Q: What chemical problem does this site pose?

A: The target is a MerR family transcriptional regulator from Actinomycetota. Its largely helical site mixes tyrosine, leucines and glycines with charged side chains of both signs, so a binder must cover nonpolar surface while accommodating the charges beside it. All structures and binding changes here are computed, not measured.

Q: Here is the target: MTPTLPSVAPNSGPVSLRISEAAAQAGTSTRTLRYYEELGLLRPSRHSVGGARRYTEDDVARLRRIRELQELLGFDLGEIGDILRNEDQLAELRNEVQAGVTPERHRQILDEAMEINNRLRALVRAKQDRLQVMMQELEAKARRYRARFKELDTGSGAASRSRASG

And the starting minibinder, our first parent sequence: MSSEEEIRSLLAEAHRIKELARRGRGKEARRALRRFERRLRREAGRNPDIARLLRIVERVIRRPDLNDEEIKQLAEFLIHFLESR

This is the structural model for those sequences.
């Protein structure tokens, strides 16, 4: 069968994207996209007949998720890899339930989903703990500044006498 | 060196690579990364997790334009991977 030319309508482009198109849609660079791929955060790219790398809309959504976790939430790429792996597992379990399962298998899936959710919660809790340490340091600084104001307000004469005796 | 001792040693090296890259000492970080790769290769036959890690490092190291930020990110990835195993 002789293939026809691609659609002539600009808005009917193929669902598979070249690397530059995928990177642009995800708001990132081709360099960054390739790096995520090398780290195994994306599935291996597909290749067209001419050897150009091809990406799906699911790949773009994954890139956006990686950027969100990294740029907005501050996870490193190792943590992001774990998060994505756990999210993929939950999606797989959800798909299995949607395809139909016995009540016994559904119960097993709920147990598995809870364990996966617990792992995700642990990753988030670790980040919350690190932020709490920073907050505690800032609160300690605020207490020190208030004490200094109090010294300045009540101690102008006392400070002079303390310096003379010391 | 026991397998547990080797993992601890690899972890220490990954932390060193991260610190070198963070400080802009890219040539030193790249040399340490190549030594790290060779150590992974020695252990890969005995540990499938190490073999998987080796394949990632091999791909990344072959990039001639690997910059300090990318080396730091790889080191962070290596640390997390080794700690979770």
């Amino acid at each position: 069968m002789t293939p026809t030319l691609p659609s002539v309508a600009p808005n009917s482009g193929p669902v598979s994207l070249r690397i530059s198109e995928a990177a642009a849609q995800a708001g990132t660079s081709t360099r960054t996209l390739r790096y995520y791929e090398e780290l195994g955060l994306l599935r291996p790219s597909r290749h067209s007949v001419g050897g150009a790398r091809r990406y799906t809309e699911d790949d773009v959504a994954r890139l956006r998720r990686i950027r969100e976790l990294q740029e907005l939430l501050g996870f490193d790429l190792g943590e992001i890899g774990d998060i994505l792996r756990n999210e993929d597992q939950l999606a797989e379990l959800r798909n299995e339930v949607q395809a139909g399962v016995t009540p016994e298998r559904h119960r097993q899936i709920l147990d598995e989903a809870m364990e996966i959710n617990n792992r995700l919660r642990a990753l988030v809790r670790a980040k919350q703990d690190r932020l709490q340490v920073m907050m505690q340091e800032l609160e300690a600084k605020a207490r020190r500044y208030r004490a200094r104001f109090k010294e300045l307000d009540t101690g102008s004469g006392a400070a002079s006498r303390s310096r003379a005796s010391g | 060196m026991s397998s547990e001792e080797e993992i601890r040693s690899l972890l220490a090296e990954a932390h060193r690579i991260k610190e070198l890259a963070r400080r802009g000492r890219g040539k030193e970080a790249r040399r340490a990364l190549r030594r790290f790769e060779r150590r992974l290769r020695r252990e890969a036959g005995r540990n499938p997790d190490i073999a998987r890690l080796l394949r990632i490092v091999e791909r990344v190291i072959r990039r001639p334009d690997l910059n300090d930020e990318e080396i730091k990110q790889l080191a962070e990835f290596l640390i997390h991977f080794l700690e979770s195993r």

The binder's Ile56, in helix 3, rests against the target's Leu39. If I introduce Ile56 to Phe, does predicted binding go down?

A: Yes, it drops sharply, and no reliable pose emerges. The ring may be too bulky for the space beside Leu39.

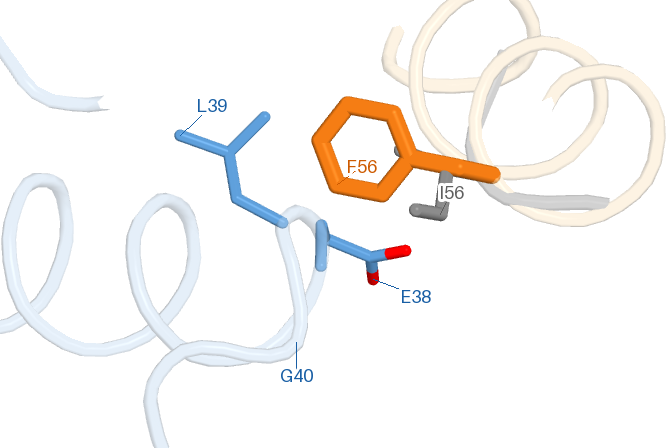
Ile56 to Phe overlaid on the parent pose near Glu38, Leu39 and Gly40, with the old side chain gray, the new one orange and target residues blue. The close-ups each come from a single predicted structure, whose polar contacts are dashed; only those that persist from model to model count as bonds in the text.

Q: The binder's loop residue Asn67 grazes the target's Arg31. Its His80, in helix 4, contacts the target's Gly78, Glu79 and Asp82, hydrogen-bonding to the last. Is Asn67 to Glu with His80 to Leu bad news?

A: Yes, predicted binding suffers badly. The complex is too uncertain to interpret, and neither change can be blamed alone.

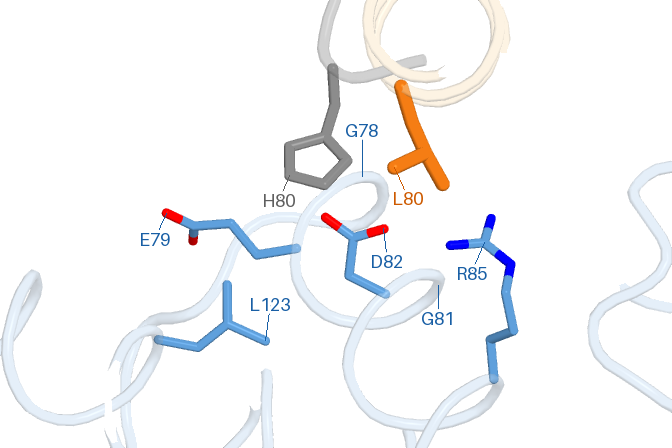
His80 to Leu near the target's Gly78, Glu79 and Asp82.

Q: Leu66, in the same binder loop, brushes the target's Arg31 and Tyr35. If Leu66 to Gln were made, would binding suffer?

A: Yes, it is predicted to weaken, with no dependable pose. Such light contacts explain little; perhaps leucine's nonpolar side chain steadies the loop.

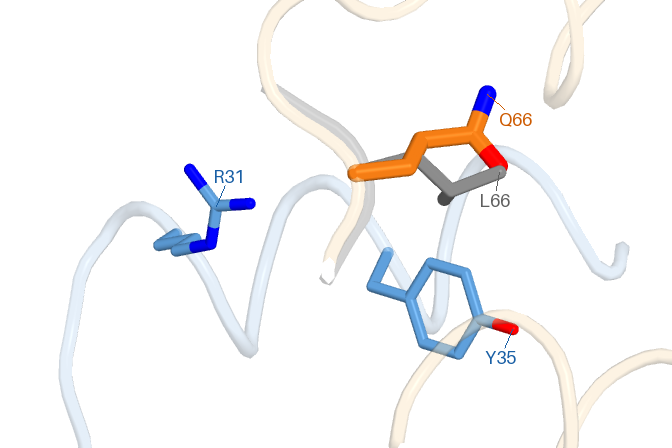
Leu66 to Gln near the target's Arg31 and Tyr35.

Q: Neither the binder's Arg39, in helix 2, nor its Ser84, in helix 4, has a steady target contact. With Arg39 to Asn and Ser84 to Leu, does binding go down?

A: No, predicted binding goes up, and this mutant becomes the parent sequence. Asn39 stays clear of the target, Leu84 grazes the target's Asp82, and the binder's Phe81 now meets the target's Gly78. Helix 4 may seat better, but the credit cannot be divided.

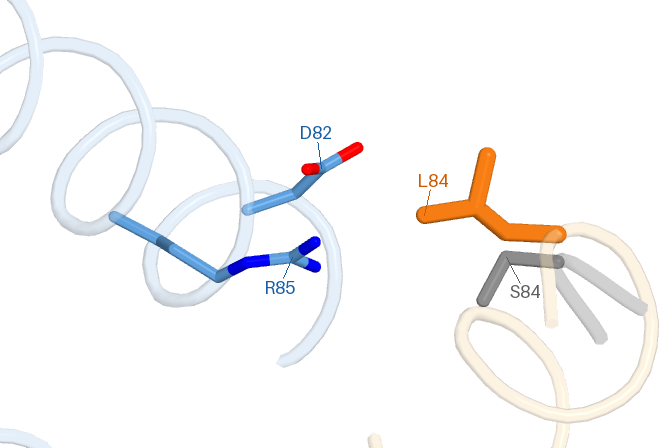
Ser84 to Leu near the target's Asp82 and Arg85.

Q: The binder's Glu70, in helix 4, forms a salt bridge with the target's Arg31 and lies against its Tyr35, which also hydrogen-bonds to Glu70's backbone. Is Glu70 to Ile bad news?

A: Yes, predicted binding suffers heavily, and the pose becomes unreliable. Isoleucine cannot pair with arginine, so the lost salt bridge is a likely cause.

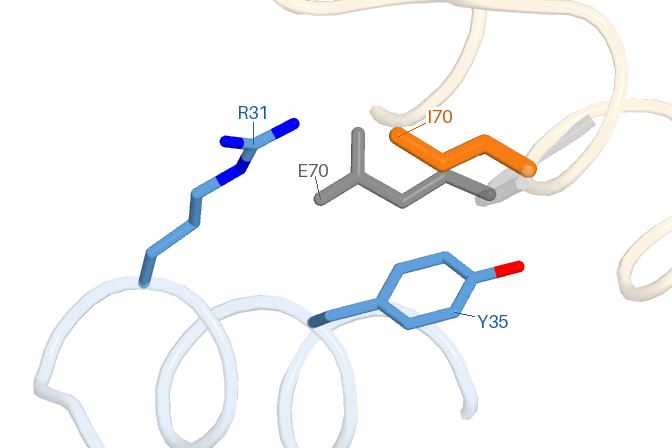
Glu70 to Ile near the target's Arg31 and Tyr35.

Q: In binder helix 3, Arg52 has no lasting target contact, while Ile56 meets the target's Leu39. Would binding suffer with Arg52 to Ile and Ile56 to Val?

A: Yes, it is expected to weaken. Ile52 makes no steady contact, and Val56 still reaches Leu39. The shorter valine may fill the space less well, though either change could be responsible.

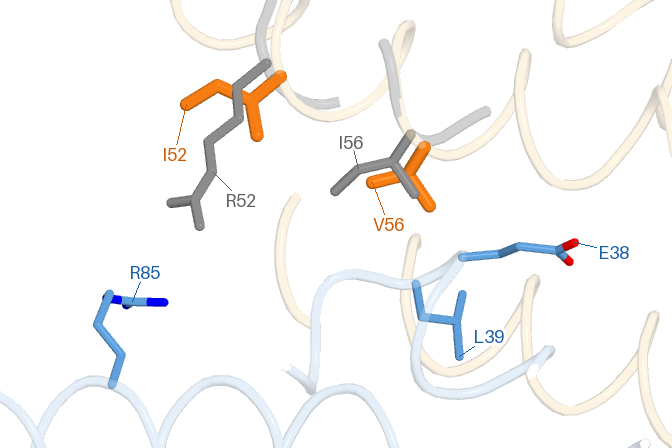
Ile56 to Val and Arg52 to Ile, with the target's Glu38, Leu39 and Arg85.

Q: The binder's Glu76, in helix 4, sits against the target's like-charged Asp76, and its His80 still hydrogen-bonds to the target's Asp82. If I introduce Glu76 to Ser and His80 to Met, does binding go down?

A: Yes, predicted binding falls steeply. Removing a repulsion could help in principle, but no trustworthy pose shows what happens to this pair.

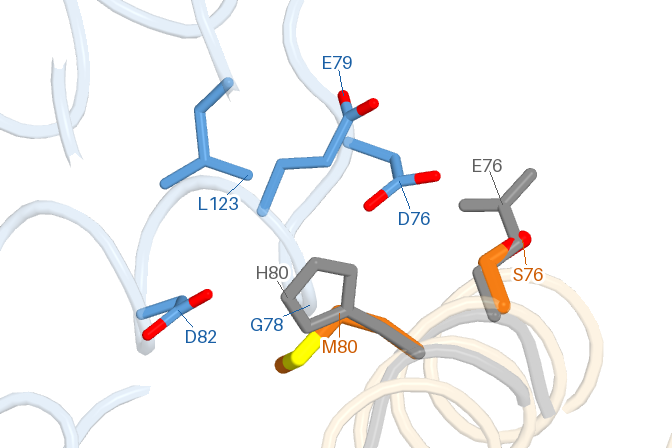
His80 to Met and Glu76 to Ser overlaid on the parent pose near the target's Asp76, Gly78 and Asp82.

Q: The binder's loop residue Arg63 touches the target's Glu38 but lies near its like-charged Arg31. Is Arg63 to Gln bad news, together with Glu76 to Phe beside the target's Asp76?

A: Yes, predicted binding suffers. Gln63 only skims Glu38, while Phe76 rests on Asp76. The binder's Asp65 loses its salt bridge to Arg31, and its Phe77 and Phe81 leave the target's Gly78, although Phe77 gains the target's Leu39. Those losses may outweigh the relief from like charges.

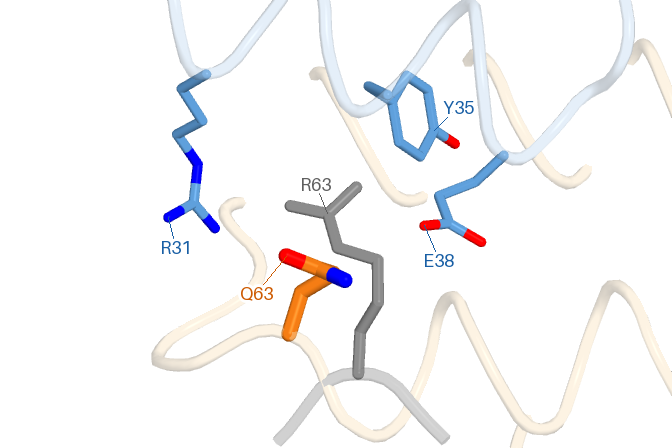
Arg63 to Gln near the target's Arg31, Tyr35 and Glu38.

Q: In binder helix 4, Gln73 lies against the target's Tyr35 and Leu77, and Phe77 against its Gly78. If Gln73 to Gly and Phe77 to Val were made, would binding suffer?

A: No, it is predicted to improve greatly, making this the parent sequence. Gly73 hardly reaches the target, but Val77 contacts the target's Leu39 and Leu77, and the binder's Leu74 joins it on Leu39. The binder's Arg63 and Pro64 gain hydrogen bonds with the target's Arg31. The Asp65 salt bridge goes, as do the binder's Val60 contact with Tyr35 and Phe81 contact with Gly78. Together, the smaller residues probably let the helix settle closer to the leucines.

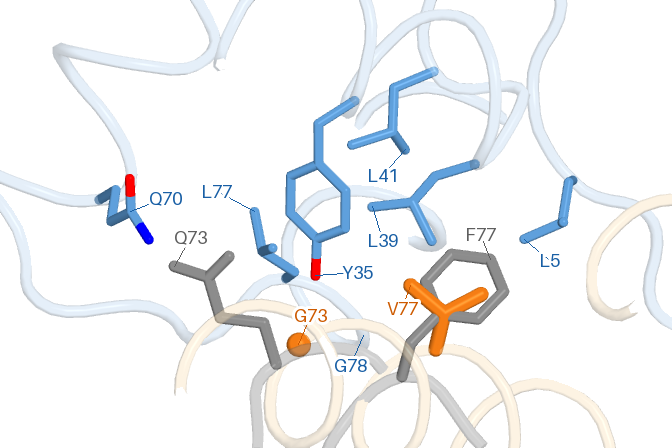
Phe77 to Val and Gln73 to Gly near the target's Tyr35, Leu39, Leu77 and Gly78.

Q: The binder's Ile56 still meets the target's Leu39. With Ile56 to Gly, does binding go down?

A: Yes, predicted binding drops sharply. The pose shifts, leaving Gly56 faintly touching the target's Asp129 and Val133. The binder's Arg59 loses the target's Glu38, and its Arg63 loses the hydrogen bond to Arg31. Isoleucine seems to be an anchor of well-matched size.

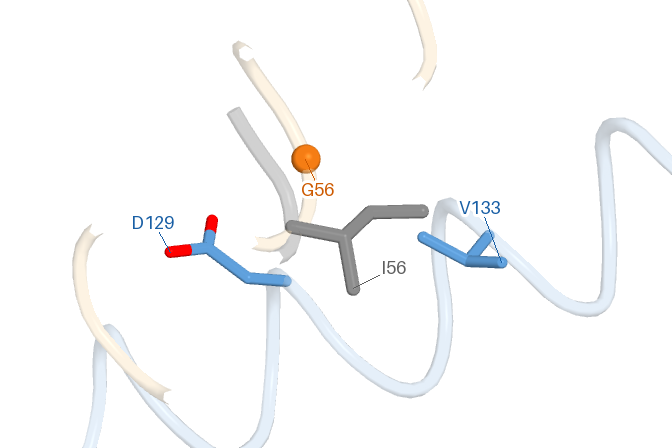
Ile56 to Gly near the target's Asp129 and Val133, with the old binder overlaid on the new pose.

Q: The binder's Arg59, in helix 3, lies against the target's Glu38 and hydrogen-bonds to its backbone. The binder's Leu84 brushes the target's Asp82 and Arg85. Is Arg59 to Tyr with Leu84 to Ile bad news?

A: Yes, predicted binding suffers badly, with no credible pose. Losing arginine's hydrogen bond and charge beside Glu38 is a plausible cause, but Ile84 may contribute.

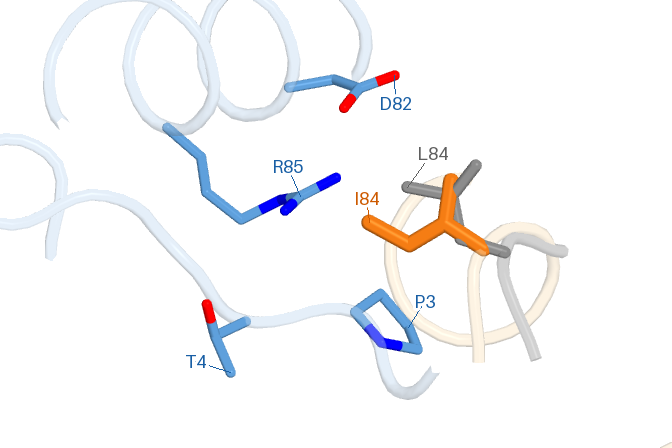
Leu84 to Ile overlaid on the parent pose near the target's Asp82 and Arg85.

Q: The binder's Glu76, still against the target's Asp76, now also hydrogen-bonds to the backbone of the target's Leu77. Would binding suffer with Glu76 to Ser alone?

A: No, predicted binding holds about steady, and the parent sequence stays. Serine still touches Asp76. Losing both the repulsion and the hydrogen bond may roughly cancel out.

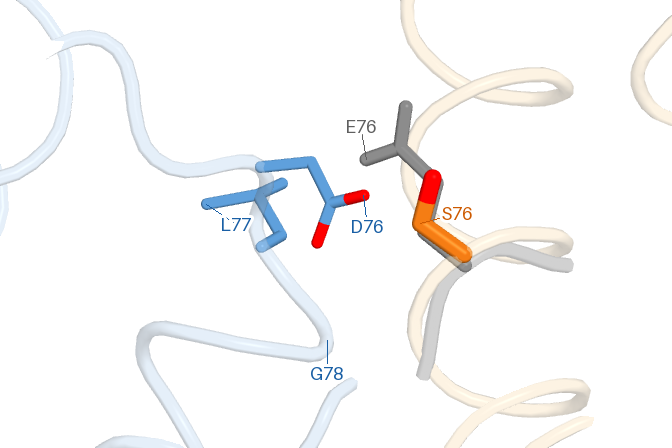
Glu76 to Ser near the target's Asp76, Leu77 and Gly78.

Q: The binder's His80 now contacts the target's Gly78 and Glu79, without its earlier hydrogen bond. If I introduce His80 to Met alone, does binding go down?

A: No, predicted binding rises, and Met80 enters the parent sequence. It lies across the target's Gly78, Gly81 and Asp82, while the binder's Glu76 gains contact with the target's Leu77. Flexible methionine probably suits the surface that glycines leave exposed. Its poor showing alongside Ser76 came in an earlier parent sequence, so context seems to matter.

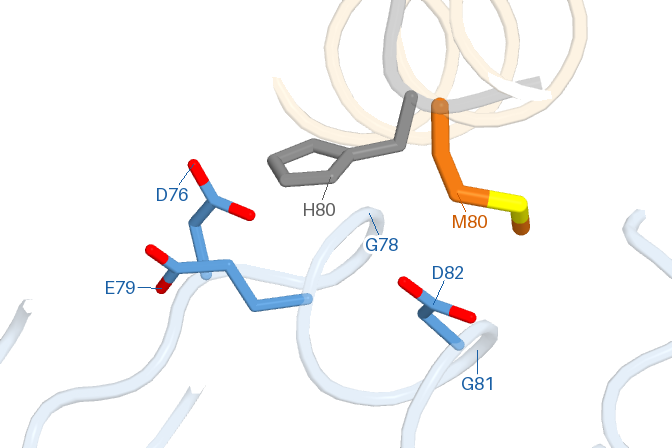
His80 to Met near the target's Gly78, Glu79, Gly81 and Asp82.

Q: The binder's Leu66 now only grazes the target's Arg31. Is Leu66 to Asp bad news?

A: Yes, predicted binding suffers severely, and the pose is uncertain despite the opposite charge nearby. With glutamine also unfavorable, the loop may need a nonpolar residue here to hold its shape.

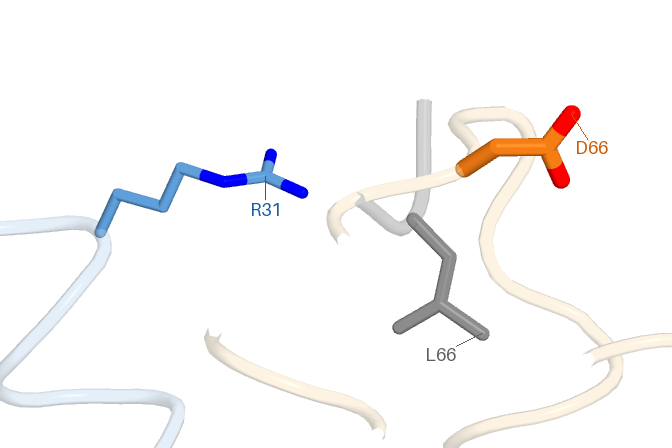
Leu66 to Asp overlaid on the parent pose near the target's Arg31.

Q: The binder's Arg63 now touches the target's Arg31, Tyr35 and Glu38, with a hydrogen bond to Arg31's backbone and a salt bridge to Glu38. If Arg63 to Tyr were made, would binding suffer?

A: No, predicted binding would hold about steady, so Arg63 stays. Tyrosine keeps the hydrogen bond and those neighbors, and adds the target's Arg34. Broader contact and less repulsion from Arg31 may offset the lost salt bridge.

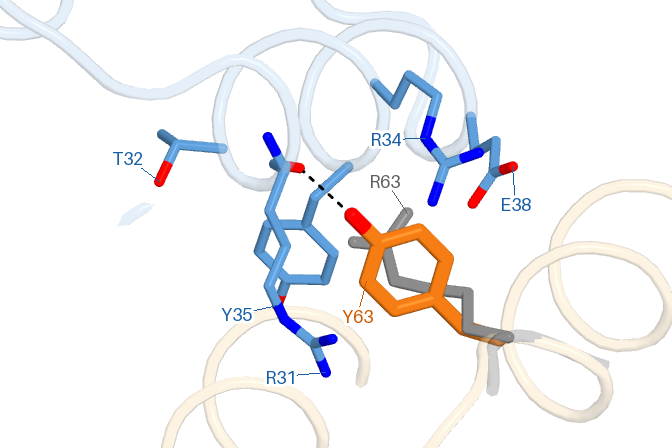
Arg63 to Tyr near the target's Arg31, Arg34, Tyr35 and Glu38.

Q: The binder's Gly73 skims the target's Tyr35 and Leu77, and its Met80 covers the target's Gly78, Gly81 and Asp82. With Gly73 to Val and Met80 to His, does binding go down?

A: Yes, predicted binding drops sharply, leaving no reliable pose. Restoring histidine undoes a modelled gain, and valine may also crowd the close approach that glycine allows.

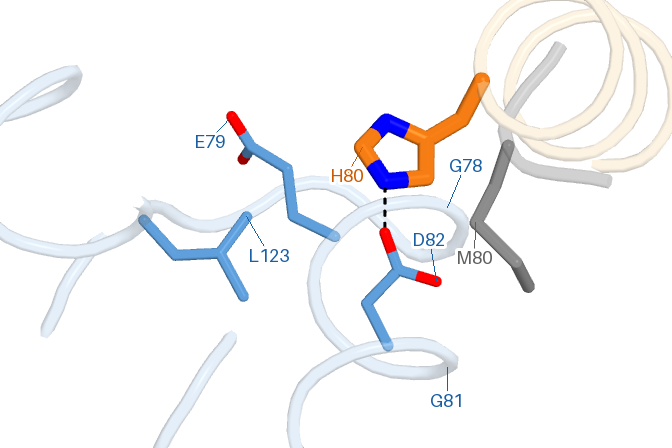
Met80 to His near the target's Gly78, Gly81 and Asp82.

Q: Which design comes out best?

A: The one carrying Arg39 to Asn, Gln73 to Gly, Phe77 to Val, His80 to Met and Ser84 to Leu. It is predicted to bind far better than the start, with a confidently modelled interface.

Its sequence is: MSSEEEIRSLLAEAHRIKELARRGRGKEARRALRRFERNLRREAGRNPDIARLLRIVERVIRRPDLNDEEIKGLAEVLIMFLELR

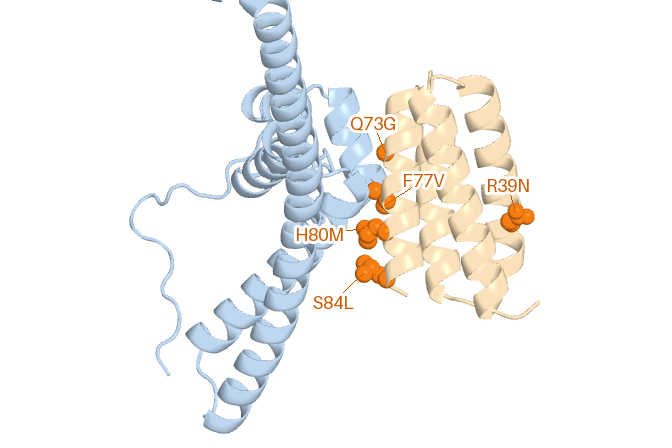
The final complex, with the target pale blue, the binder pale orange and side chains that differ from the start as orange spheres.

Q: What does this target want from a binder?

A: The predictions favor aliphatic side chains around the target's Leu39 and Leu77, supplied by the binder's Ile56, Leu74 and Val77, with Gly73 leaving room. They also favor the binder's Met80 over the target's Gly78 and Gly81.

Around that core, they favor the binder's Glu70 pairing with the target's Arg31, its Arg59 beside the target's Glu38, and hydrogen bonds from binder loop residues 63 to 65 to Arg31. Binder position 63 accepts arginine or tyrosine, and position 76 glutamate or serine, at least in the later parent sequences.

They disfavor phenylalanine or glycine at binder position 56, polar replacements for Leu66, isoleucine in place of Glu70 and, less certainly, added bulk at position 73.